# Mutational analysis of an antibody Fv against a Bacteroides DUF1573 protein

The starting design was an antibody Fv modelled against a DUF1573 domain-containing protein from Bacteroides. All structures and binding outcomes here were computed, not measured.

Target sequence: MKKISFFALFMLLSLGIEAQVKVVSPHPDIKVKFLRCIESGGNAVIEFTVNNLSNQDKEFNLSSCCGYSTSYDDEGNLYEDANIQISDRIGPAISIVFPSNIPVKCKLHIEKISQYATEFSKATLGLLLRGEYKSIEFFNIPIVRD

Starting design: VH: EVQLQQSGPELVKPGASVKMSCKASGYTFTSYVMHWVKQKPGQGLEWIGYIVPEFDYTKYNEKFKGKATLTSDKSSSTAYMELSSLTSEDSAVYYCARESPFDYWGQGTLVTVSA VL: DIVMTQSPATLSVTPGDRVSLSCRASQSISTFLHWYRQKSHESPRLLIKYASQSASGIPSRFSGSGSGSDFTLSINSVEPEDVGVYYCQNAQTSPATFGSGTKLEIK

A model of the two together, with the target as the first chain:
Amino acid sequence: MKKISFFALFMLLSLGIEAQVKVVSPHPDIKVKFLRCIESGGNAVIEFTVNNLSNQDKEFNLSSCCGYSTSYDDEGNLYEDANIQISDRIGPAISIVFPSNIPVKCKLHIEKISQYATEFSKATLGLLLRGEYKSIEFFNIPIVRD
Amino acid sequence: EVQLQQSGPELVKPGASVKMSCKASGYTFTSYVMHWVKQKPGQGLEWIGYIVPEFDYTKYNEKFKGKATLTSDKSSSTAYMELSSLTSEDSAVYYCARESPFDYWGQGTLVTVSA
Amino acid sequence: DIVMTQSPATLSVTPGDRVSLSCRASQSISTFLHWYRQKSHESPRLLIKYASQSASGIPSRFSGSGSGSDFTLSINSVEPEDVGVYYCQNAQTSPATFGSGTKLEIK
């Protein structure tokens, strides 16, 4: 066999072997893919893609203001100061057209993170779809420093 | 063509309030954040705050909390700033500017607070 | 608040000169630094975004460089129309803050 006894495997899982990043997309026609999270200048930058899977180009508003981006690190710190970046636009809310079936790279900038945080237990942003707020949610995001 | 047209100059007395406007055209007003910037005569630029018209959400530089109030009207594509309890320190040109980086600026509104 | 320090305060040049304008942030702002020019009696105009990217319609003689806390705007051959005040802006951390400006003059 291969390998590791059942007890040793259980101990590795119990010792907090790194969990997979979980992504919750806001709609079946929208695919969100996590890429990475890097600390830079005291801010965390979560990079991801948003893919409009429908057959039509659609305008989406991504928002980090207004209660739509409430994130928590592994020490229980709360973060509500965040900006969205898409290409050269950055701010608390950005509306652009997402082309049909073309992934668009997006960034969530979370300000002034703790120097001791090693992951976000939860990080969120909003997506306005047809007049209704929906959430993009990430769980267990490791923060890469240096 | 993107344009930000600001209301005309204001001559006001100390202790009064003034409300100025910034009318946007050539783009979807609710798709962009509107910022406000102060420039005293012969001096540099000072960020006041922004409004997100889609949500009527505001964020202020701490220095301007209680001084400036930002509002907007989606139906007229117009952002507003009101300055209260005016003093000579409020005499300045006030700009609206679209989103950071600030790619479009209004022409400015001169506020003169006369003793 | 992040303090943006620009130098020199005034720069007097002859047309055709190459010039460099300095901007220093009080802490790292990565590449989140924008440059603006304000001509007399006009609104500011975006020149350079994200430290080194030219804004739309800006002449190629303008370029930006730097990252972290030290930034430079370069004009490789000054023209008379370049007279004005140049501002750098912190775009990473709220509140947005501007440098005090560098006034570019023609001798």

Binder residues carry the prefix H: (heavy chain) or L: (light chain), and target residues have none. Numbering is sequential along each chain rather than by an antibody scheme.

The heavy chain gathered H:Ser31, H:Tyr32 and H:Glu99 around Arg89, and H:Val33, H:Tyr50 and H:Val52 around Pro92. H:Phe55 and H:Tyr57 covered Cys65 and Cys66, while H:Lys59 paired with Asp81. In the light chain, L:Lys49 and L:Tyr50 engaged Asp88, L:Phe32 rested on His109, and L:Gln92 hydrogen-bonded to the Ser40 backbone.

## 1. H:V33T, L:Q92N and L:A96L

With H:V33T, L:Q92N and L:A96L, the Fv was predicted to bind far more avidly, and this mutant became the current lead. In CDR-H1, H:Thr33 lay against Pro92 as valine had. In CDR-L3, the shorter L:Asn92 exchanged the Ser40 hydrogen bond for one to the Gly41 backbone, and its own backbone bonded to Asn43. Neither L:Ala96 nor L:Leu96 touched the target consistently. The gain could not be assigned to any single mutation.

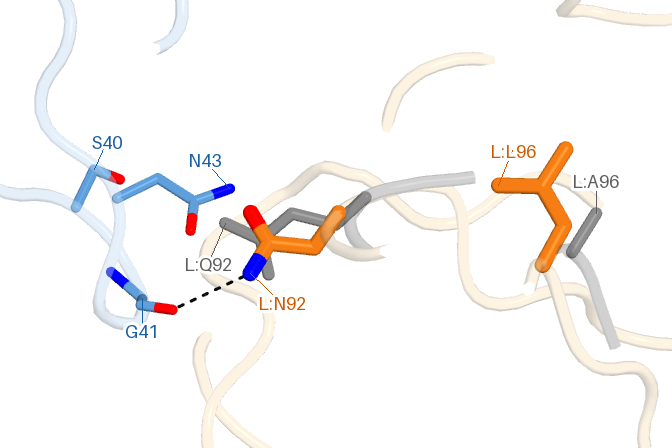
L:Q92N and L:A96L with Ser40, Gly41 and Asn43, showing old side chains in gray, new ones in orange and target residues in blue. The close-ups each come from a single predicted structure, whose polar contacts are dashed; the text counts only contacts that most of the models share.

## 2. H:Y50W, H:V52K and L:S94F

Predicted binding after H:Y50W, H:V52K and L:S94F was greatly reduced. In the current lead, H:Tyr50 and H:Val52 of CDR-H2 contacted Pro92, and L:Ser94 of CDR-L3 hydrogen-bonded to Glu111. The mutant could not be placed reliably on the target. Extra bulk or charge beside the proline, or loss of the serine hydroxyl, may have contributed.

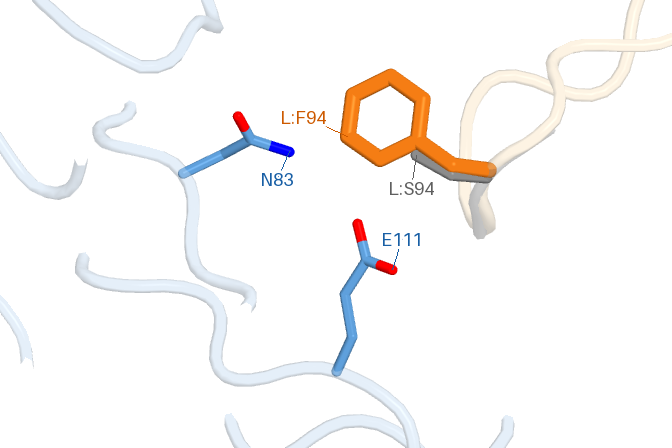
L:S94F overlaid on the earlier design's pose, with Asn83 and Glu111.

## 3. L:S30H

L:S30H sharply weakened modelled binding. L:Ser30 in CDR-L1 had sat against Ser40 and hydrogen-bonded to it, whereas the histidine mutant yielded no dependable complex. A rigid imidazole ring may have fitted poorly there, although the contacts did not establish a cause.

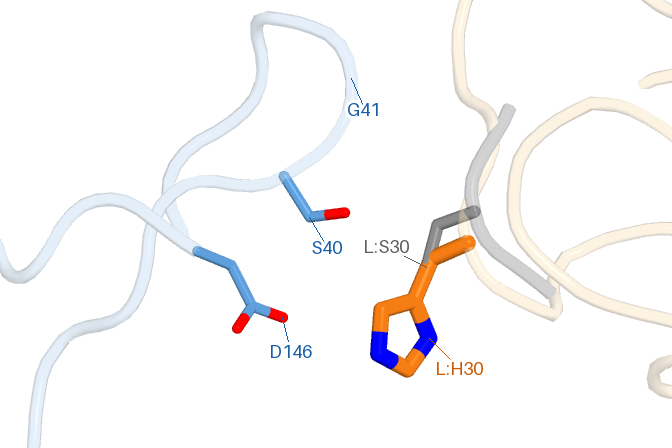
L:S30H with Ser40, Gly41 and Asp146.

## 4. H:Y32T

In predicted binding, H:Y32T made the Fv far inferior to the current lead. H:Tyr32 in CDR-H1 had lain against Arg89, and without it the binding orientation was uncertain. An aromatic ring offers arginine a broad surface, which the short, branched threonine presumably could not supply.

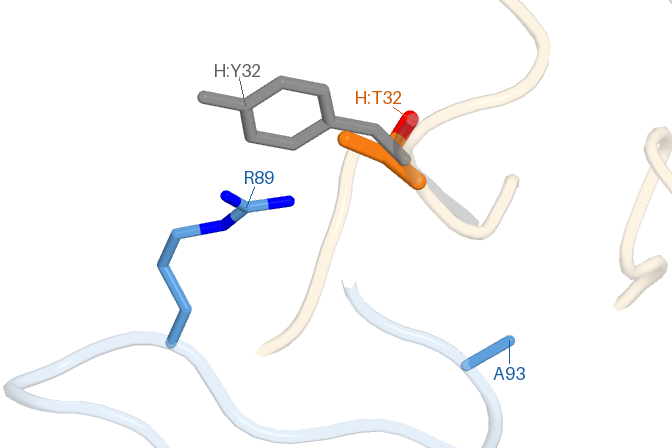
H:Y32T with Arg89 and Ala93.

## 5. L:Y50D

With L:Y50D, the Fv was expected to bind less avidly. L:Tyr50 in CDR-L2 had rested on Asp88 and hydrogen-bonded to its backbone, but aspartate made no persistent contact. It was probably too short to replace the ring, and its charge was ill suited to an acidic neighbour.

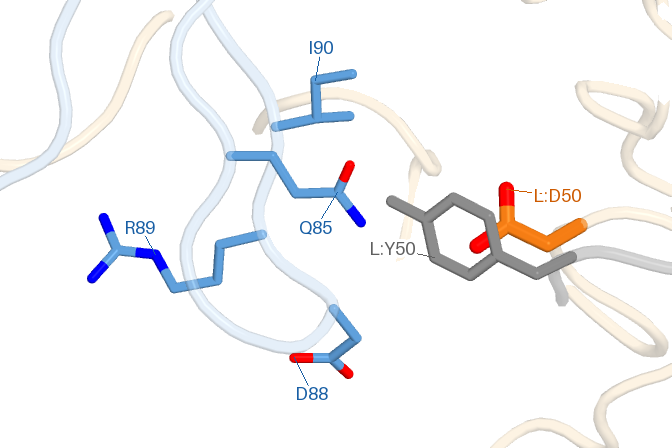
L:Y50D with Gln85, Asp88, Arg89 and Ile90.

## 6. H:V52L

Computed binding improved after H:V52L, and the mutation was carried forward. Leucine kept the valine's contact with Pro92, and its extra carbon may have filled the space beside the proline ring more fully.

Elsewhere, H:Tyr57 reached Pro92, L:Phe32 reached Val45, and L:Asn92 moved its hydrogen bond from the backbone of Gly41 to that of Ser40. L:Ser30 lost its hydrogen bond to Ser40, suggesting that this bond was dispensable, and L:Thr93 parted from Lys112.

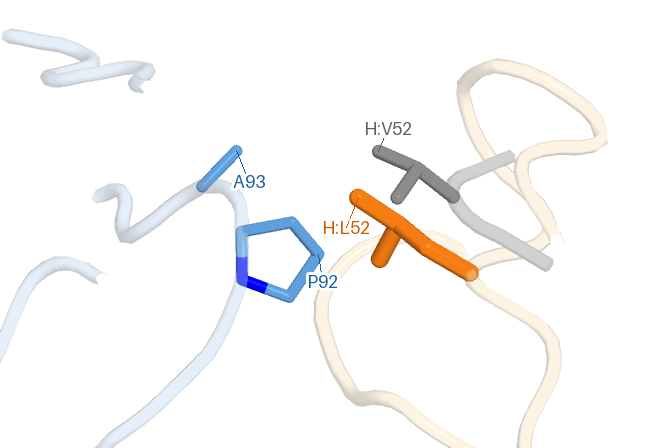
H:V52L with Pro92 and Ala93.

## 7. H:Y50R

H:Y50R severely weakened predicted binding. The tyrosine had packed against Pro92, and no reliable arrangement emerged with arginine. Proline associates favourably with aromatic rings, so a flexible, charged side chain was probably a poor substitute.

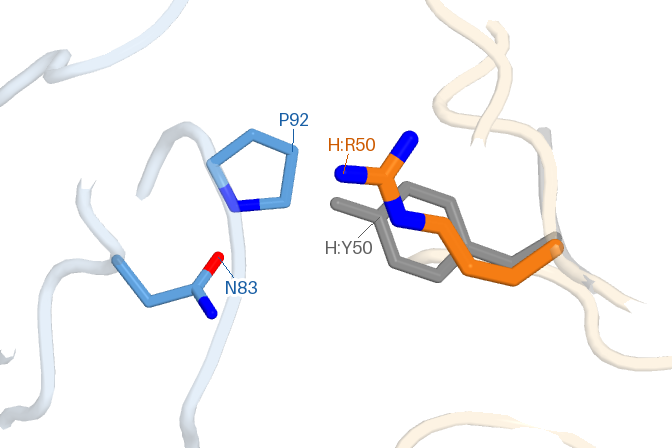
H:Y50R overlaid on the earlier design's pose, with Asn83 and Pro92.

## 8. L:N92E

L:N92E left the Fv far behind the current lead in modelled binding. L:Asn92 had hydrogen-bonded to the Ser40 backbone and nestled against Asn43, bonding to it through both side chain and backbone. The mutant's position on the target was unresolved. Glutamate is longer, is charged and lacks the amide hydrogen-bond donor, any of which could have disrupted this network.

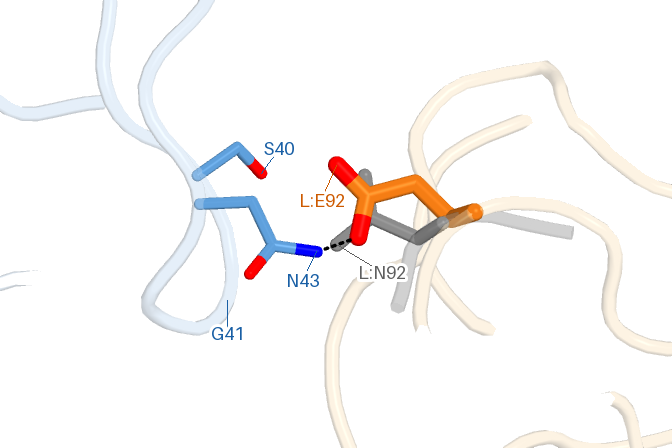
L:N92E with Ser40, Gly41 and Asn43.

## 9. H:E99D, L:S30G and L:N92R

With H:E99D, L:S30G and L:N92R, the Fv was predicted to bind much less avidly. H:Asp99 in CDR-H3 preserved the salt bridge to Arg89 but no longer reached Ile90, and L:Gly30 gave up a marginal contact with Ser40. L:Arg92 still engaged Ser40 and Asn43, although its side chain now bonded to the backbone of Asn43.

Hydrogen bonds appeared from H:Glu54 to Asn61 and from L:Thr93 to Asn43, while L:Phe32 left Val45 and L:Thr93 left Glu111. Lost packing may have outweighed the new bonds, but the mutations were not tested separately.

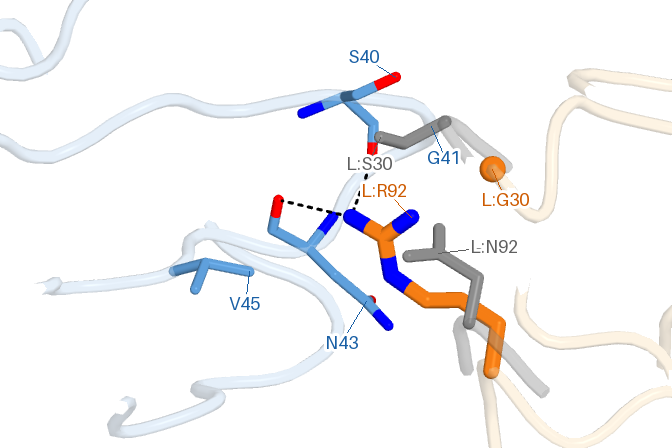
L:N92R and L:S30G with Ser40, Gly41, Asn43 and Val45.

## 10. H:Y57N

Modelled binding after H:Y57N fell steeply. H:Tyr57 in CDR-H2 had spanned Cys65, Cys66 and Pro92, and the mutant gave no trustworthy complex. A small polar amide was presumably unable to cover this largely nonpolar patch.

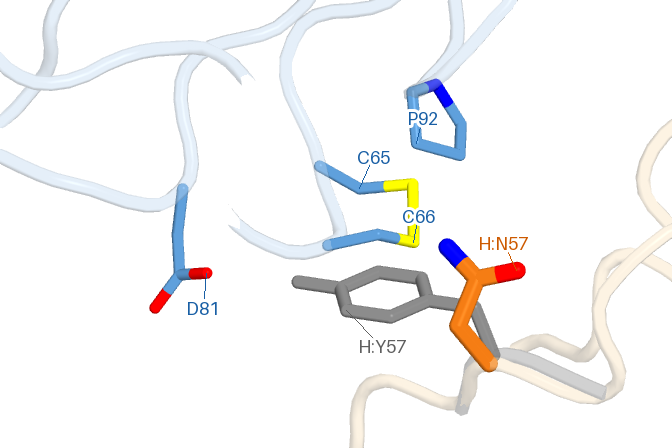
H:Y57N overlaid on the earlier design's pose, with Cys65, Cys66, Asp81 and Pro92.

## 11. L:Y50R

L:Y50R weakened predicted binding. Arginine stayed against Asp88 and formed a salt bridge with it, but lacked the tyrosine's hydrogen bond to the backbone. L:Thr93 and L:Ser94 gained contacts with Lys112, whereas L:Phe32 lost Val45 and the L:Asn92 side chain lost its bonds to Ser40 and Asn43. Complementary charge apparently did not make up for these losses.

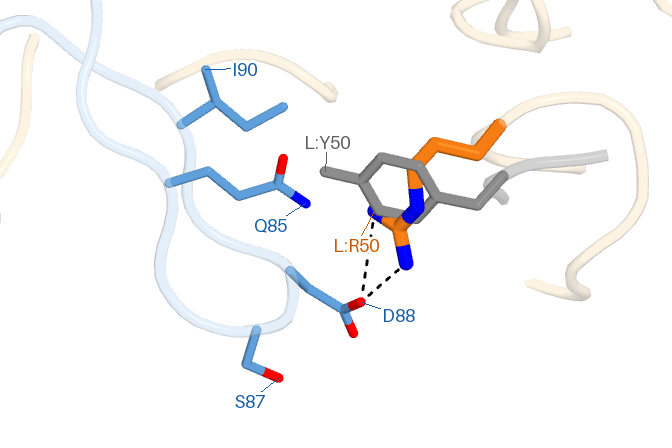
L:Y50R with Gln85, Ser87, Asp88 and Ile90.

## 12. H:S31Y, H:T33Y and H:Y57R

Together, H:S31Y, H:T33Y and H:Y57R made the Fv much inferior to the current lead in computed binding. Previously, the H:Ser31 backbone had bonded to Arg89, H:Thr33 had touched Pro92, and H:Tyr57 had covered Cys65, Cys66 and Pro92. No credible binding mode was found for the mutant. Crowding in CDR-H1 and a charge on the nonpolar patch were both plausible causes.

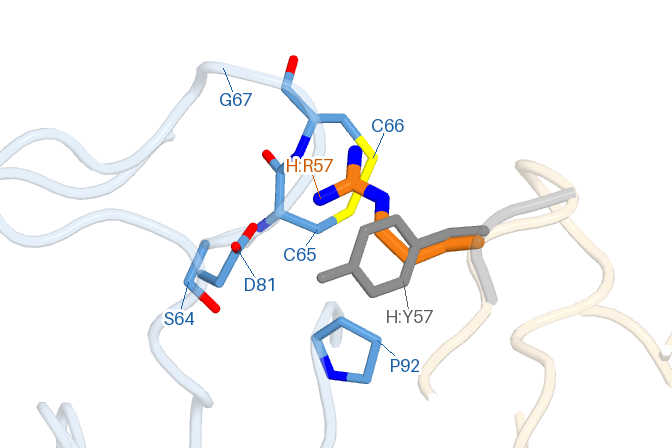
H:Y57R overlaid on the earlier design's pose, with Ser64 to Gly67, Asp81 and Pro92.

## 13. H:E54M

With H:E54M, the Fv was expected to bind more avidly, and this mutant became the current lead. H:Glu54 in CDR-H2 had only grazed Asn61, and methionine lightly brushed Asn61 and Ser95. Further away, H:Glu99 gained packing against Arg89, as did L:Tyr50 against Gln85. Removing a charge with no salt-bridge partner on the target may have helped, but the faint local contacts did not explain the gain.

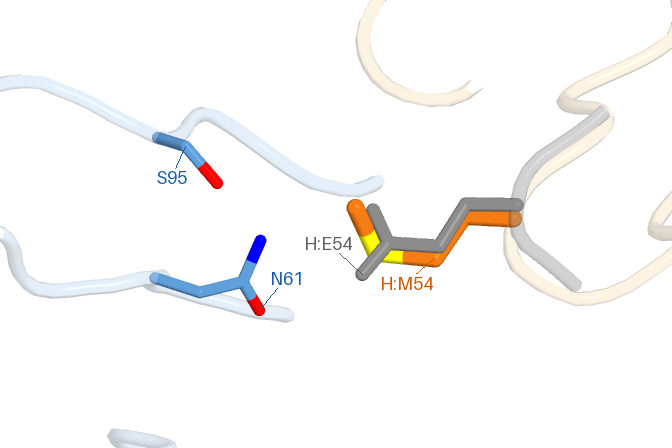
H:E54M with Asn61 and Ser95.

## 14. H:F55M, L:S30L and L:Y50F

Predicted binding after H:F55M, L:S30L and L:Y50F was reduced. H:Met55 in CDR-H2 retained Cys65, Cys66 and Tyr68 and added Tyr133, while L:Leu30 met Ser40 more fully than serine had. L:Phe50 remained on Asp88 but, lacking a hydroxyl, lost the bond to its backbone, along with the Gln85 contact.

L:Ser28 and L:Thr93 formed hydrogen bonds to Ser40 and Asn43, respectively, as the L:Asn92 side chain lost its own and L:Phe32 left Val45. The missing hydroxyl was one possible cause, but its effect was not isolated.

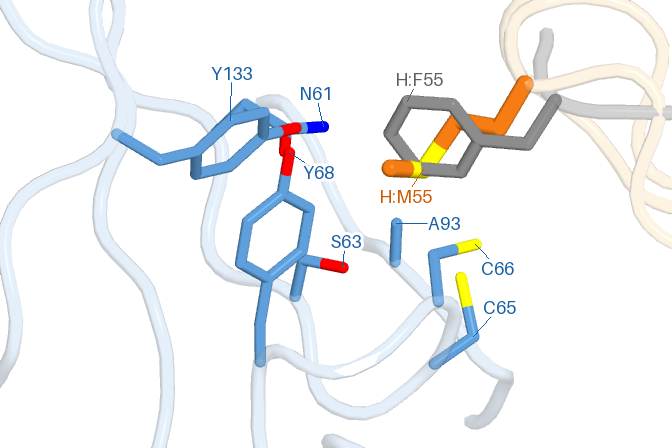
H:F55M with target residues including Cys65, Cys66, Tyr68 and Tyr133.

## 15. L:T93I

L:T93I left modelled binding essentially unchanged and was not retained. Like threonine, isoleucine at this CDR-L3 position contacted Asn43 and Glu111, and it also reached Gly42 and Lys112. L:Ser28 gained a hydrogen bond to Ser40, but L:Gln27 lost Gly41 and L:Tyr50 lost Gln85. The gains and losses may have cancelled.

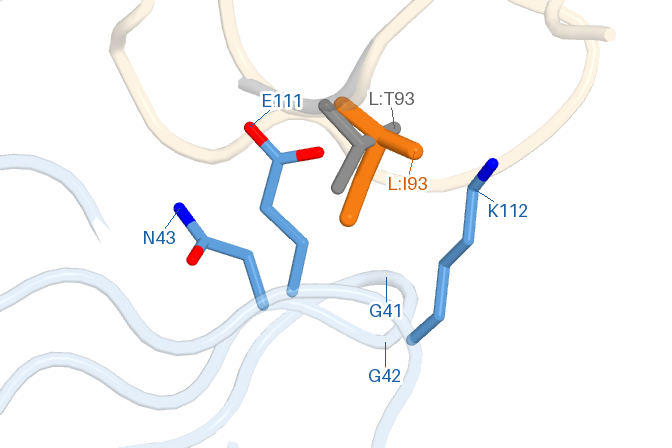
L:T93I with Gly41, Gly42, Asn43, Glu111 and Lys112.

## 16. H:L52R

In predicted binding, H:L52R made the Fv far inferior to the current lead. Leucine had rested on Pro92, whereas the arginine mutant could not be positioned with any certainty. As with the mutant containing H:V52K, a long cationic side chain seemed unsuited to this nonpolar contact.

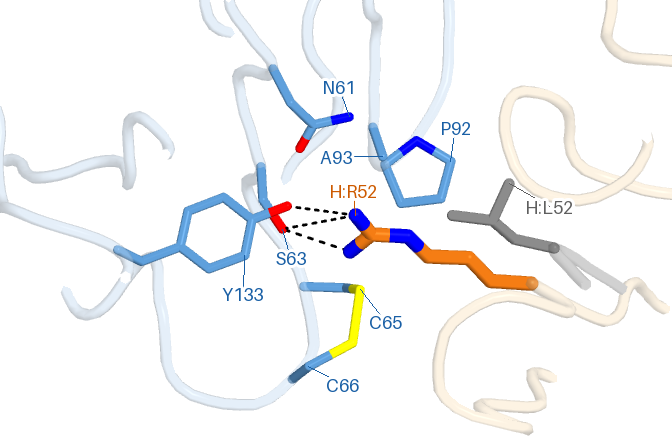
H:L52R with target residues including Cys65, Cys66, Pro92 and Ala93.

## Final design and target preferences

The best design was mutant 13, which carried H:V33T, H:V52L, H:E54M, L:Q92N and L:A96L. It was predicted to bind far better than the starting Fv, and its interface was modelled with confidence.

Final design: VH: EVQLQQSGPELVKPGASVKMSCKASGYTFTSYTMHWVKQKPGQGLEWIGYILPMFDYTKYNEKFKGKATLTSDKSSSTAYMELSSLTSEDSAVYYCARESPFDYWGQGTLVTVSA VL: DIVMTQSPATLSVTPGDRVSLSCRASQSISTFLHWYRQKSHESPRLLIKYASQSASGIPSRFSGSGSGSDFTLSINSVEPEDVGVYYCQNANTSPLTFGSGTKLEIK

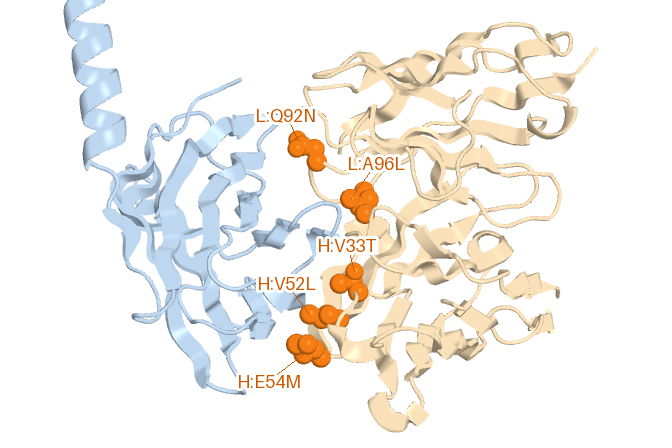
The final complex, with the target in pale blue, the binder in pale orange and side chains that differ from the start as orange spheres.

The predictions favoured an uncharged, largely hydrophobic heavy-chain surface over Pro92, Cys65 and Cys66, formed by the compact H:Thr33, the aliphatic H:Leu52 and the aromatic H:Tyr50, H:Phe55 and H:Tyr57. At the edge of this surface, H:Met54 was preferred to glutamate. Arg89 was held by the H:Tyr32 ring, the H:Ser31 backbone and the acidic H:Glu99. The salt bridges from H:Lys59 to Asp81 and from L:Lys49 to Asp88 persisted but were never probed.

In the light chain, the predictions favoured side chains that combined packing with hydrogen bonding, notably L:Tyr50 at Asp88 and L:Asn92 at Ser40 and Asn43. L:Ser94 bonded to Glu111, L:Phe32 covered Val45 and His109, and L:Thr93 tolerated isoleucine.

The predictions disfavoured positive charge beside Pro92, small polar replacements for the interface tyrosines, either charge in place of L:Tyr50, glutamate in place of L:Asn92 and histidine in place of L:Ser30. A new salt bridge or wider packing did not by itself ensure better predicted binding when existing contacts were lost in exchange.